# A nanobody against a helix-turn-helix protein from Bifidobacterium vansinderenii

A protein surface that mixes charged side chains, exposed backbone and small nonpolar patches poses a problem of partition. A binder has to cover the nonpolar parts without denying the polar ones either water or a hydrogen-bonding partner. Here the surface belongs to a DNA-binding helix-turn-helix protein from Bifidobacterium vansinderenii, possibly a single domain of it, and the binder is a nanobody. All structures and binding outcomes below come from computation, and none has been measured.

Target sequence: MVRNEQLPPVSGTARAIATFIKADAEQKDVSIADLARALGKARSYASIRYNGLKTWSFDDVDSIAPILGYPDGMSLLRKADQSRLS

Starting nanobody: EVQLVESGGGLVQTGDSLRLSCAASGSISSDSIMAWFRQAPGKQRELVARVTSDGRTYYADFAKVRFTISRDTAKQTVYLQMSSLRPEDTAVYYCAVIQGRGSYWGQGTQVTVSS

Modelled complex:
Amino acid sequence: MVRNEQLPPVSGTARAIATFIKADAEQKDVSIADLARALGKARSYASIRYNGLKTWSFDDVDSIAPILGYPDGMSLLRKADQSRLS
Amino acid sequence: EVQLVESGGGLVQTGDSLRLSCAASGSISSDSIMAWFRQAPGKQRELVARVTSDGRTYYADFAKVRFTISRDTAKQTVYLQMSSLRPEDTAVYYCAVIQGRGSYWGQGTQVTVSS
């Protein structure tokens, strides 16, 4: 636990997107397991990205967008950007 | 390959009810998520409701009171029961299946609500 902070930090944009996805998923009752299913990946893959430890790729964003209620990844990213200004 | 066919749309009056159906051809994953989206003229496609494989539902705010999503896993079919329809519900309604191979979308069914 304590020594895991040696991972390289993600960019400010990557953190903002991860923060938005986490908050949005919690509001919409979308679990980390649900995100992993949408990705076709292990739960650990989704968990690391959900918690802001690695960047969600653009392909990842496209895959999870519909479960969060967006038709595509660009729509998700647009909403994430808009929510920062609100 | 998965194909989705929506049905049940049409022209109705304010206050009416409609039931939309969407059947998947081809096998979908047992842990897939099924959803309804809609797109009104000049607006972005938006979620109406989705249901997980274990039956957990989520509704957009405009749908929480008036719409009900359900699924029949054996028939690979998702339903949207719409009540108390309003002109602002006028849209093309799209079915979606979300699973690890990506998302599948139907061609949509038109719902038009006249005042």

Residues are numbered sequentially along each chain, not by an antibody scheme. At the outset, the nanobody's I33 (CDR1), I98 (CDR3) and framework residues F37, R45, L47 and W105 cover the target's stretch from P66 to P71, where a helix gives way to a loop. CDR2 faces the target's more polar K28, D29 and D34, while the nanobody's D31 and G100 meet the target's R37.

Each design is made from, and compared with, the best one so far, called the template. Substitutions always refer to the nanobody.

## R50V/Y58H

This pair of CDR2 substitutions is predicted to be strongly deleterious. In the template, R50 donates hydrogen bonds to the backbone of the target's K28 and D29, and Y58 lies against K28. Valine has no side-chain donor, and histidine offers a smaller ring. The design yields no reliable binding mode, and the loss cannot be assigned to either position.

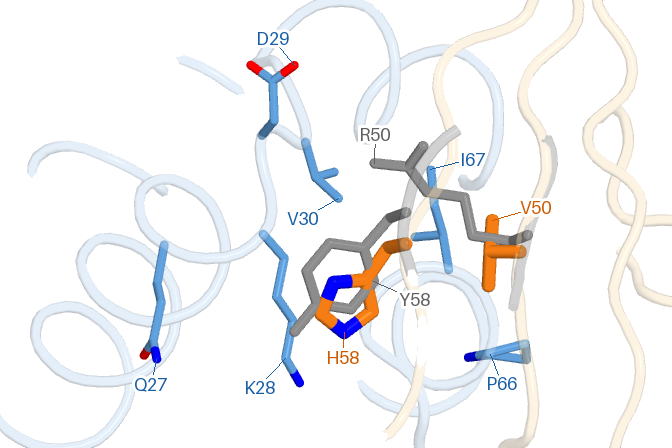
R50V/Y58H near the target's K28, D29 and I67, with old side chains in gray, new ones in orange and target residues in blue. Each close-up shows one of several predicted models, with close polar atoms joined by dashes; some don't hold up in repeat predictions, and the text doesn't count them.

## G100E/S103N

In CDR3, G100E/S103N is predicted to be deleterious. The backbone of G100 hydrogen-bonds to that of the target's R37, whereas E100 rests against the target's G40 instead. N103 makes fuller contact with the target's P66 than serine does, but the nanobody's I98 loses the target's A38. The loop may depend on glycine's conformational freedom, although the pair does not isolate that effect.

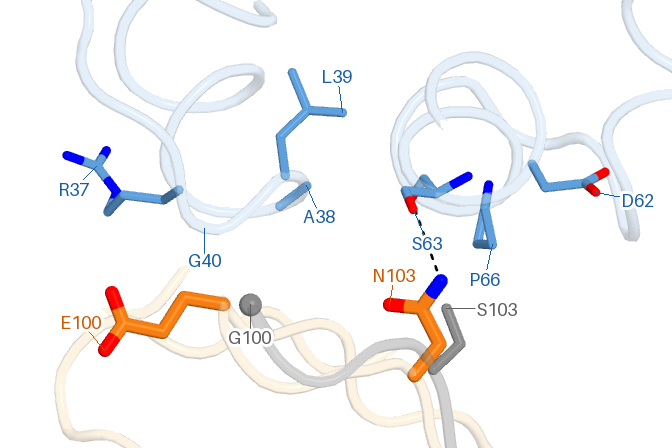
G100E/S103N with the target's R37, A38, G40 and P66.

## D31L/T52F

The prediction for D31L/T52F is neutral, and the template stays. L31 still touches the target's R37 but gives up aspartate's salt bridge. In CDR2, F52 packs against the target's D34, which threonine only grazes. Either the salt bridge is worth little, as is common for exposed ion pairs, or the added packing offsets it.

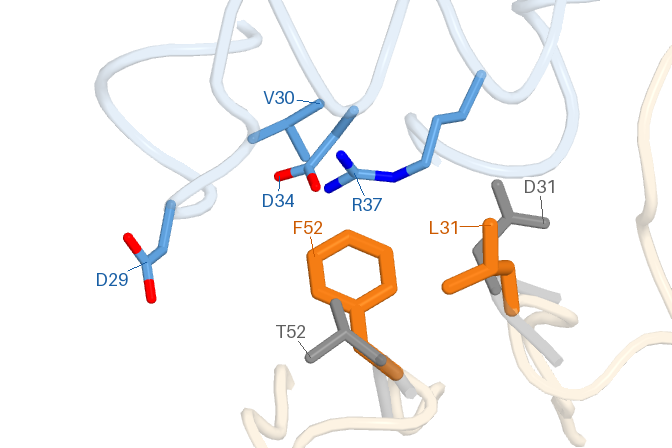
D31L/T52F beside the target's D34 and R37.

## I98D

On its own, I98D is predicted to be strongly deleterious. I98 sits against the target's A38, P66 and I67, all nonpolar, and with aspartate the complex can no longer be modelled with confidence. The likely cause is a carboxylate that would have to shed water with nothing to pair with.

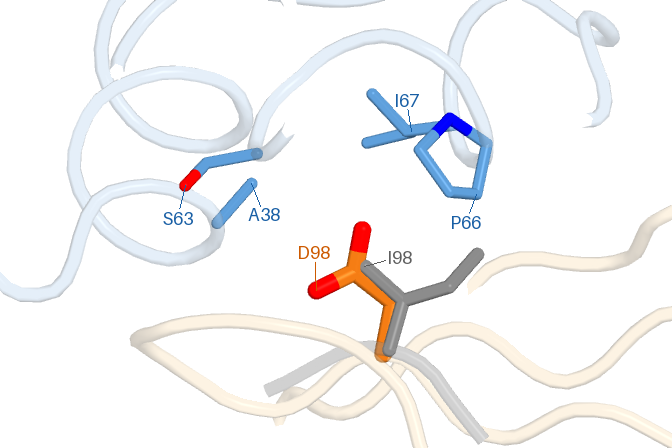
I98D with the target's A38, S63, P66 and I67.

## Y58I

Isoleucine at position 58 is predicted to be strongly deleterious. The tyrosine's contact with the target's K28 gives way to no dependable arrangement at all. A flat ring can lie along a lysine's methylene chain and interact with its charge, and a branched aliphatic group is probably a poor replacement.

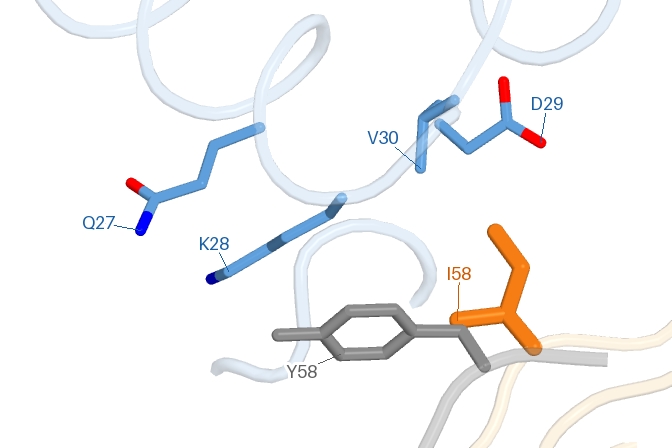
Y58I beside the target's Q27, K28 and D29.

## Y58Q

Y58Q is likewise predicted to be strongly deleterious. Glutamine is polar and can form hydrogen bonds, but it has no aromatic face to set against the target's K28, and the binding mode again becomes uncertain. Neither polarity nor hydrophobicity alone appears to reproduce what tyrosine does.

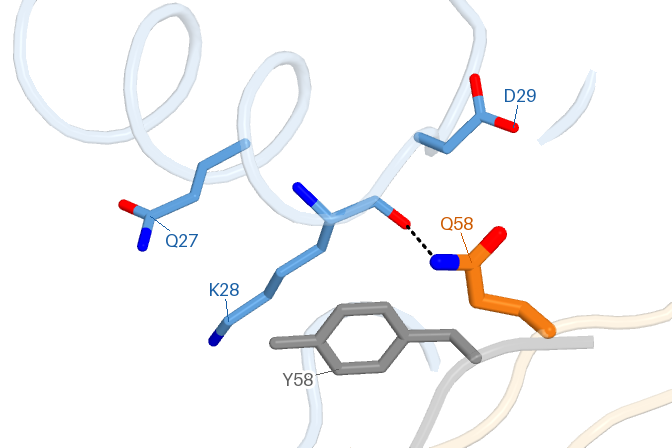
Y58Q beside the target's Q27, K28 and D29.

## R50V/R56T

A strongly deleterious effect is predicted for R50V/R56T. R56, also in CDR2, forms a salt bridge with the target's D34 and a hydrogen bond to the backbone of its D29, despite the like charge of its R37 nearby. R50 binds the same target loop. Short, neutral side chains probably cannot span these gaps, and no convincing complex emerges.

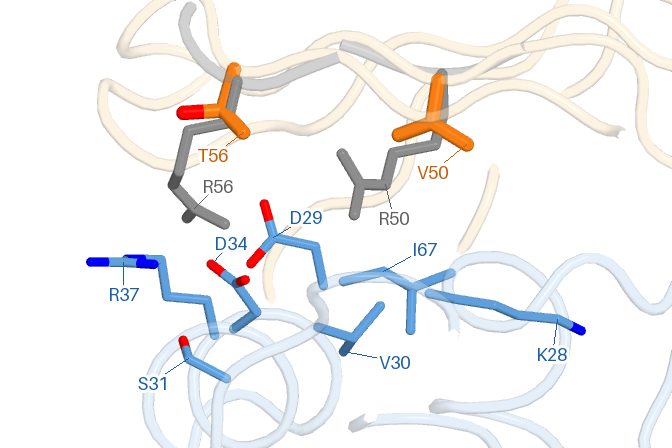
R50V/R56T laid onto the template's pose, with the target's K28, D29, D34 and R37.

## Q99I

Q99I is predicted to be neutral and is not carried forward. This CDR3 glutamine only brushes the target's R37 and A38, and isoleucine makes no lasting contact. Elsewhere, the nanobody's D31 gains a backbone hydrogen bond with the target's R37, while its R101 approaches the like-charged K41 of the target. Position 99 seems peripheral.

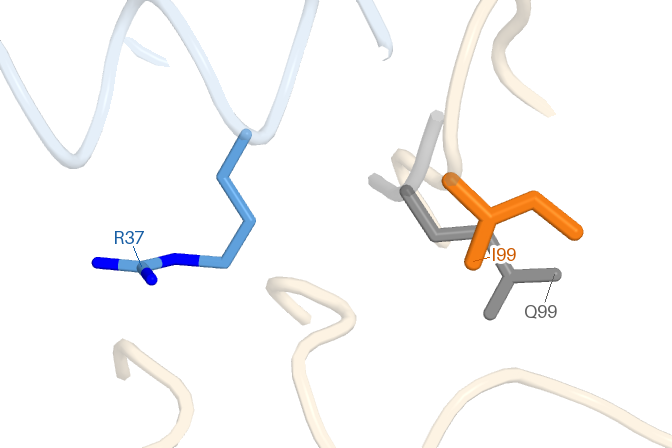
Q99I near the target's R37.

## Y58I/Q99A

Together, Y58I and Q99A are predicted to be strongly deleterious. The template's ring on the target's K28 and its marginal glutamine contacts are removed, and the nanobody finds no well-defined position. Y58I alone has a similar result, so the alanine need not contribute to the loss, but it offers no rescue.

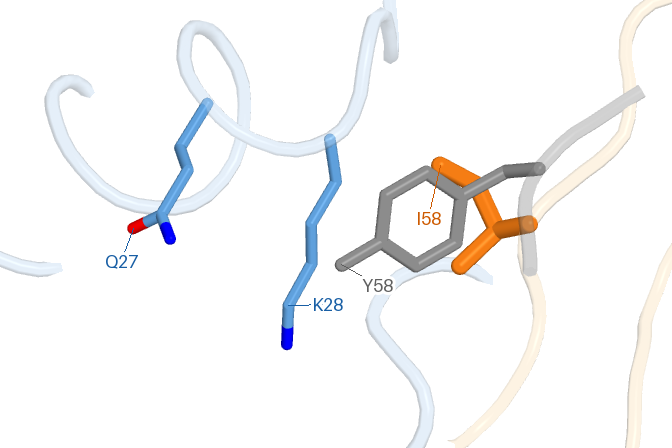
The Y58I substitution of this design, with the target's Q27 and K28.

## I98F

Phenylalanine at position 98 is predicted to be beneficial, and this design becomes the template. Whereas isoleucine touches the target's A38, P66 and I67, the ring packs against its P66 and P71. Aromatic faces pair well with proline rings, which plausibly explains the gain.

The whole nanobody also shifts. Its I33 now reaches the target's P66, and its R50 lies against the target's I67 and hydrogen-bonds to that residue's backbone. In exchange, framework F37 leaves the target's P66 and G69, and framework R45 leaves P71. The benefit may owe as much to this rearrangement as to the ring itself.

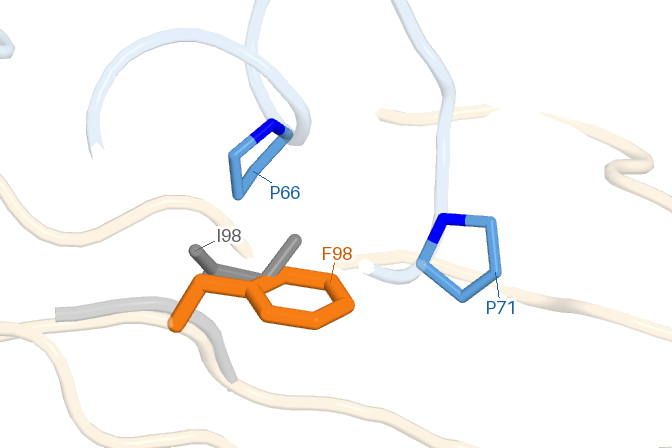
I98F with the target's P66 and P71, the old binder laid onto the new pose.

## I33L/T52I

I33L/T52I is predicted to be beneficial and joins F98 in the template. L33 covers the target's P66 and I67, just as isoleucine does, but branches farther from the backbone. T52 touches the target's I67 in the shifted pose, and I52 keeps that contact with a wholly nonpolar side chain. The nanobody's F37 also regains the target's G69. A closer hydrophobic fit is a reasonable inference, with the credit belonging to the pair.

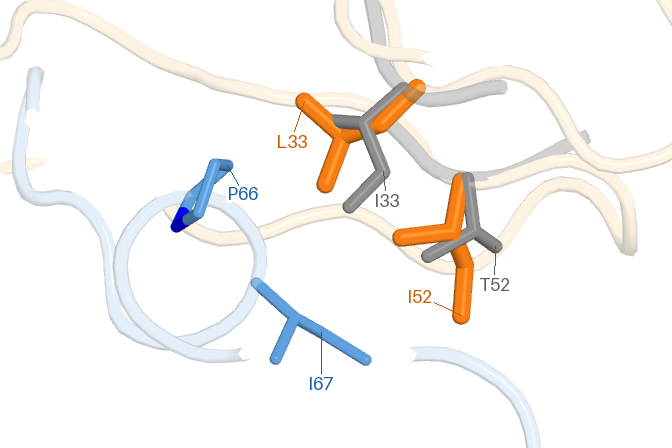
I33L/T52I against the target's P66 and I67.

## Y58W/R101T

Against this template, Y58W/R101T is predicted to be deleterious. Tryptophan preserves an aromatic contact with the target's K28. In CDR3, however, R101 now forms a salt bridge with the target's D59, and T101 merely skims its S63. The missing ion pair is the more visible explanation, though the larger ring may also carry a cost.

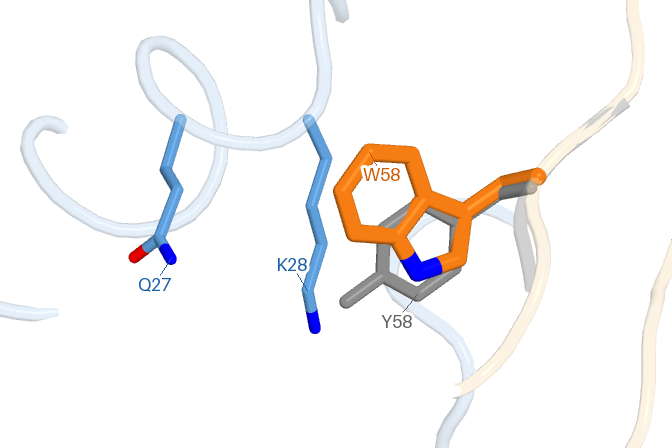
The Y58W substitution of this design, with the target's Q27 and K28.

## R50K

Although it conserves charge, R50K is predicted to be strongly deleterious. Arginine packs along the target's I67 and binds its backbone. Lysine goes instead to the target's D29 backbone and forms a salt bridge with its D34. The pose shifts, and the nanobody's L33 and R101 lose their packing on the target's P66 and D59, respectively. The reach and flat guanidinium group of arginine appear to hold an orientation that positive charge alone does not.

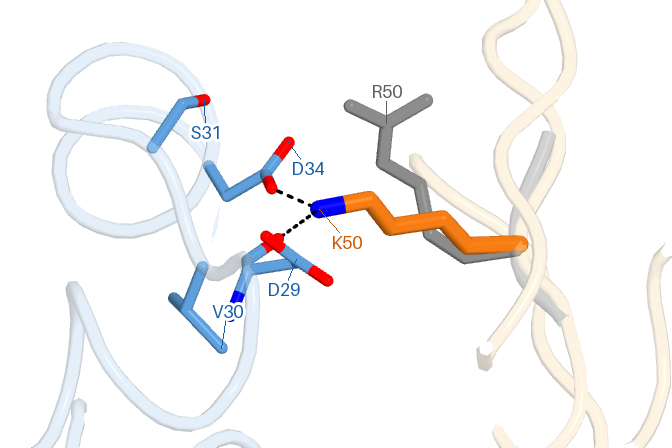
R50K with the target's D29, V30, S31 and D34, the old binder laid onto the new pose.

## I52T/Y58I

A deleterious outcome is predicted for I52T/Y58I. Restoring threonine removes the steady contact between position 52 and the target's I67. I58 touches the target's K28 and L68, so this template, unlike the starting one, retains a defined pose without the tyrosine. Either substitution could still account for the decline.

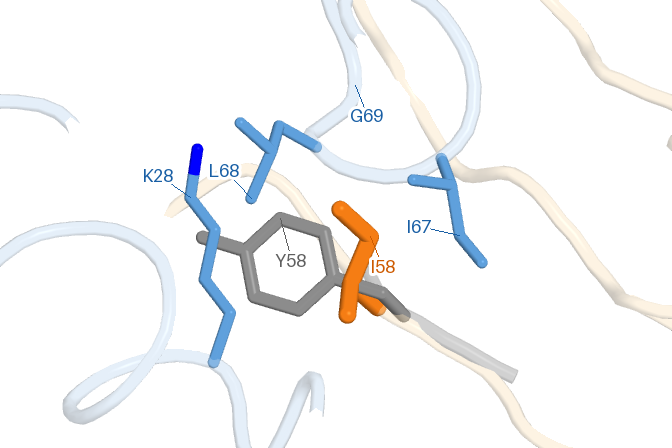
The Y58I substitution of this design, with the target's K28, I67, L68 and G69.

## L33I/R56N

The combination L33I/R56N is predicted to be deleterious. I33 meets the target's P66 and I67 as leucine does, but the nanobody's F37 loses the target's G69, consistent with leucine helping to seat the framework. Asparagine, short and uncharged, keeps none of R56's bonds to the target's D29 and D34. Both changes may matter.

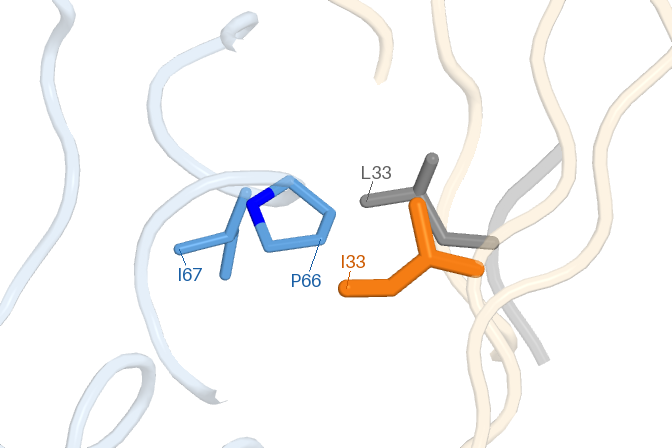
The L33I substitution of this design, with the target's P66 and I67.

## Y58D/F98S

Y58D/F98S is predicted to be strongly deleterious. It strips the aromatic rings from the target's K28 and from its P66 and P71, and no credible complex remains. Aspartate might in principle pair with the lysine, but any such attraction appears insufficient when serine leaves the prolines uncovered.

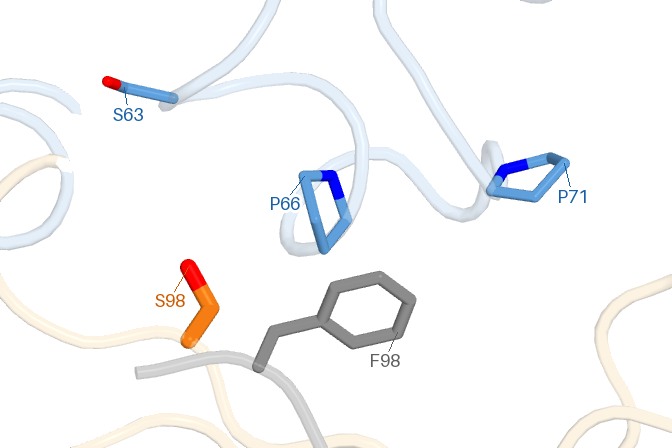
The F98S substitution of this design, with the target's S63, P66 and P71.

## L33M/F98Y

These conservative substitutions are predicted to be deleterious. M33 retains leucine's contacts with the target's P66 and I67. Y98 stays on P66 but trades phenylalanine's packing on P71 for a hydrogen bond to that residue's backbone. The contacts do not settle the cause, though desolvating the hydroxyl or ordering the flexible methionine could contribute.

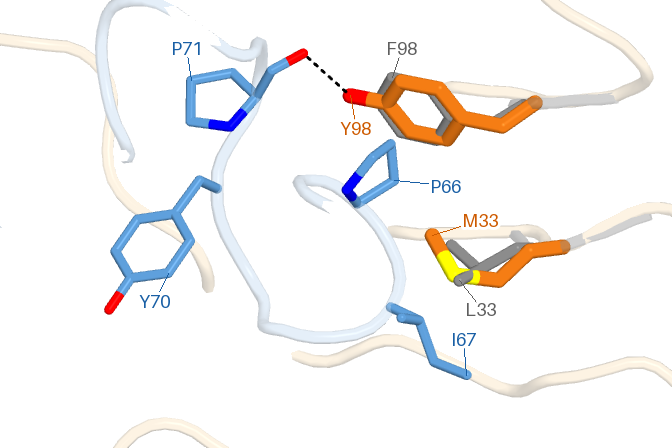
L33M/F98Y with the target's P66, I67, Y70 and P71.

## R56I/R101Y

For R56I/R101Y, the predicted effect is strongly deleterious. I56 makes no stable contact in place of arginine's bonds to the target's D29 and D34. Y101 only grazes the target's S63 and gives up the salt bridge to its D59. The nanobody's R50 also stops packing on the target's I67, suggesting that the flanking ion pairs help steady the center of the interface.

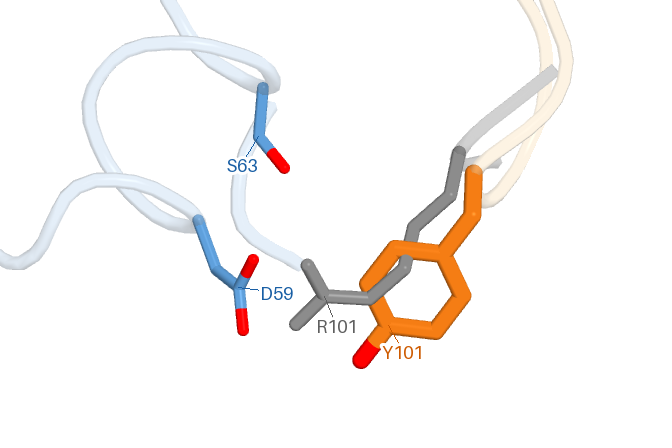
The R101Y substitution of this design, with the target's D59 and S63.

## The resulting complex

The best design overall carries I33L/T52I/I98F. It is predicted to bind far better than the starting nanobody, and its interface is modelled with confidence.

Final nanobody: EVQLVESGGGLVQTGDSLRLSCAASGSISSDSLMAWFRQAPGKQRELVARVISDGRTYYADFAKVRFTISRDTAKQTVYLQMSSLRPEDTAVYYCAVFQGRGSYWGQGTQVTVSS

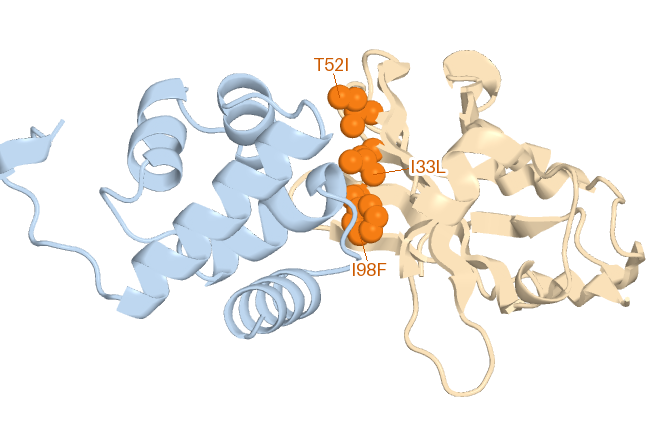
The final complex, with the target in pale blue, the nanobody in pale orange and the side chains that differ from the start as orange spheres.

## What the target asks of a binder

The predictions favor a nonpolar center over the target's P66 to P71. On the nanobody, this means phenylalanine at 98 against the prolines, leucine at 33 and isoleucine at 52 against I67, and framework F37, L47 and W105 over the adjoining loop.

Around that center they favor arginine at nanobody position 50 for the target's I67 backbone, at 56 for its D29 and D34, and at 101 for its D59, with tyrosine at 58 against its K28. The evidence for R56 and R101 comes only from paired substitutions. Nanobody positions 31 and 99 appear more tolerant, at least in the starting pose.

The predictions argue against charged or small polar residues at 98, nonaromatic residues at 58, and neutral replacements for the arginines. They also discourage treating lysine as equivalent to arginine at 50, where a new salt bridge comes at the expense of the wider fit.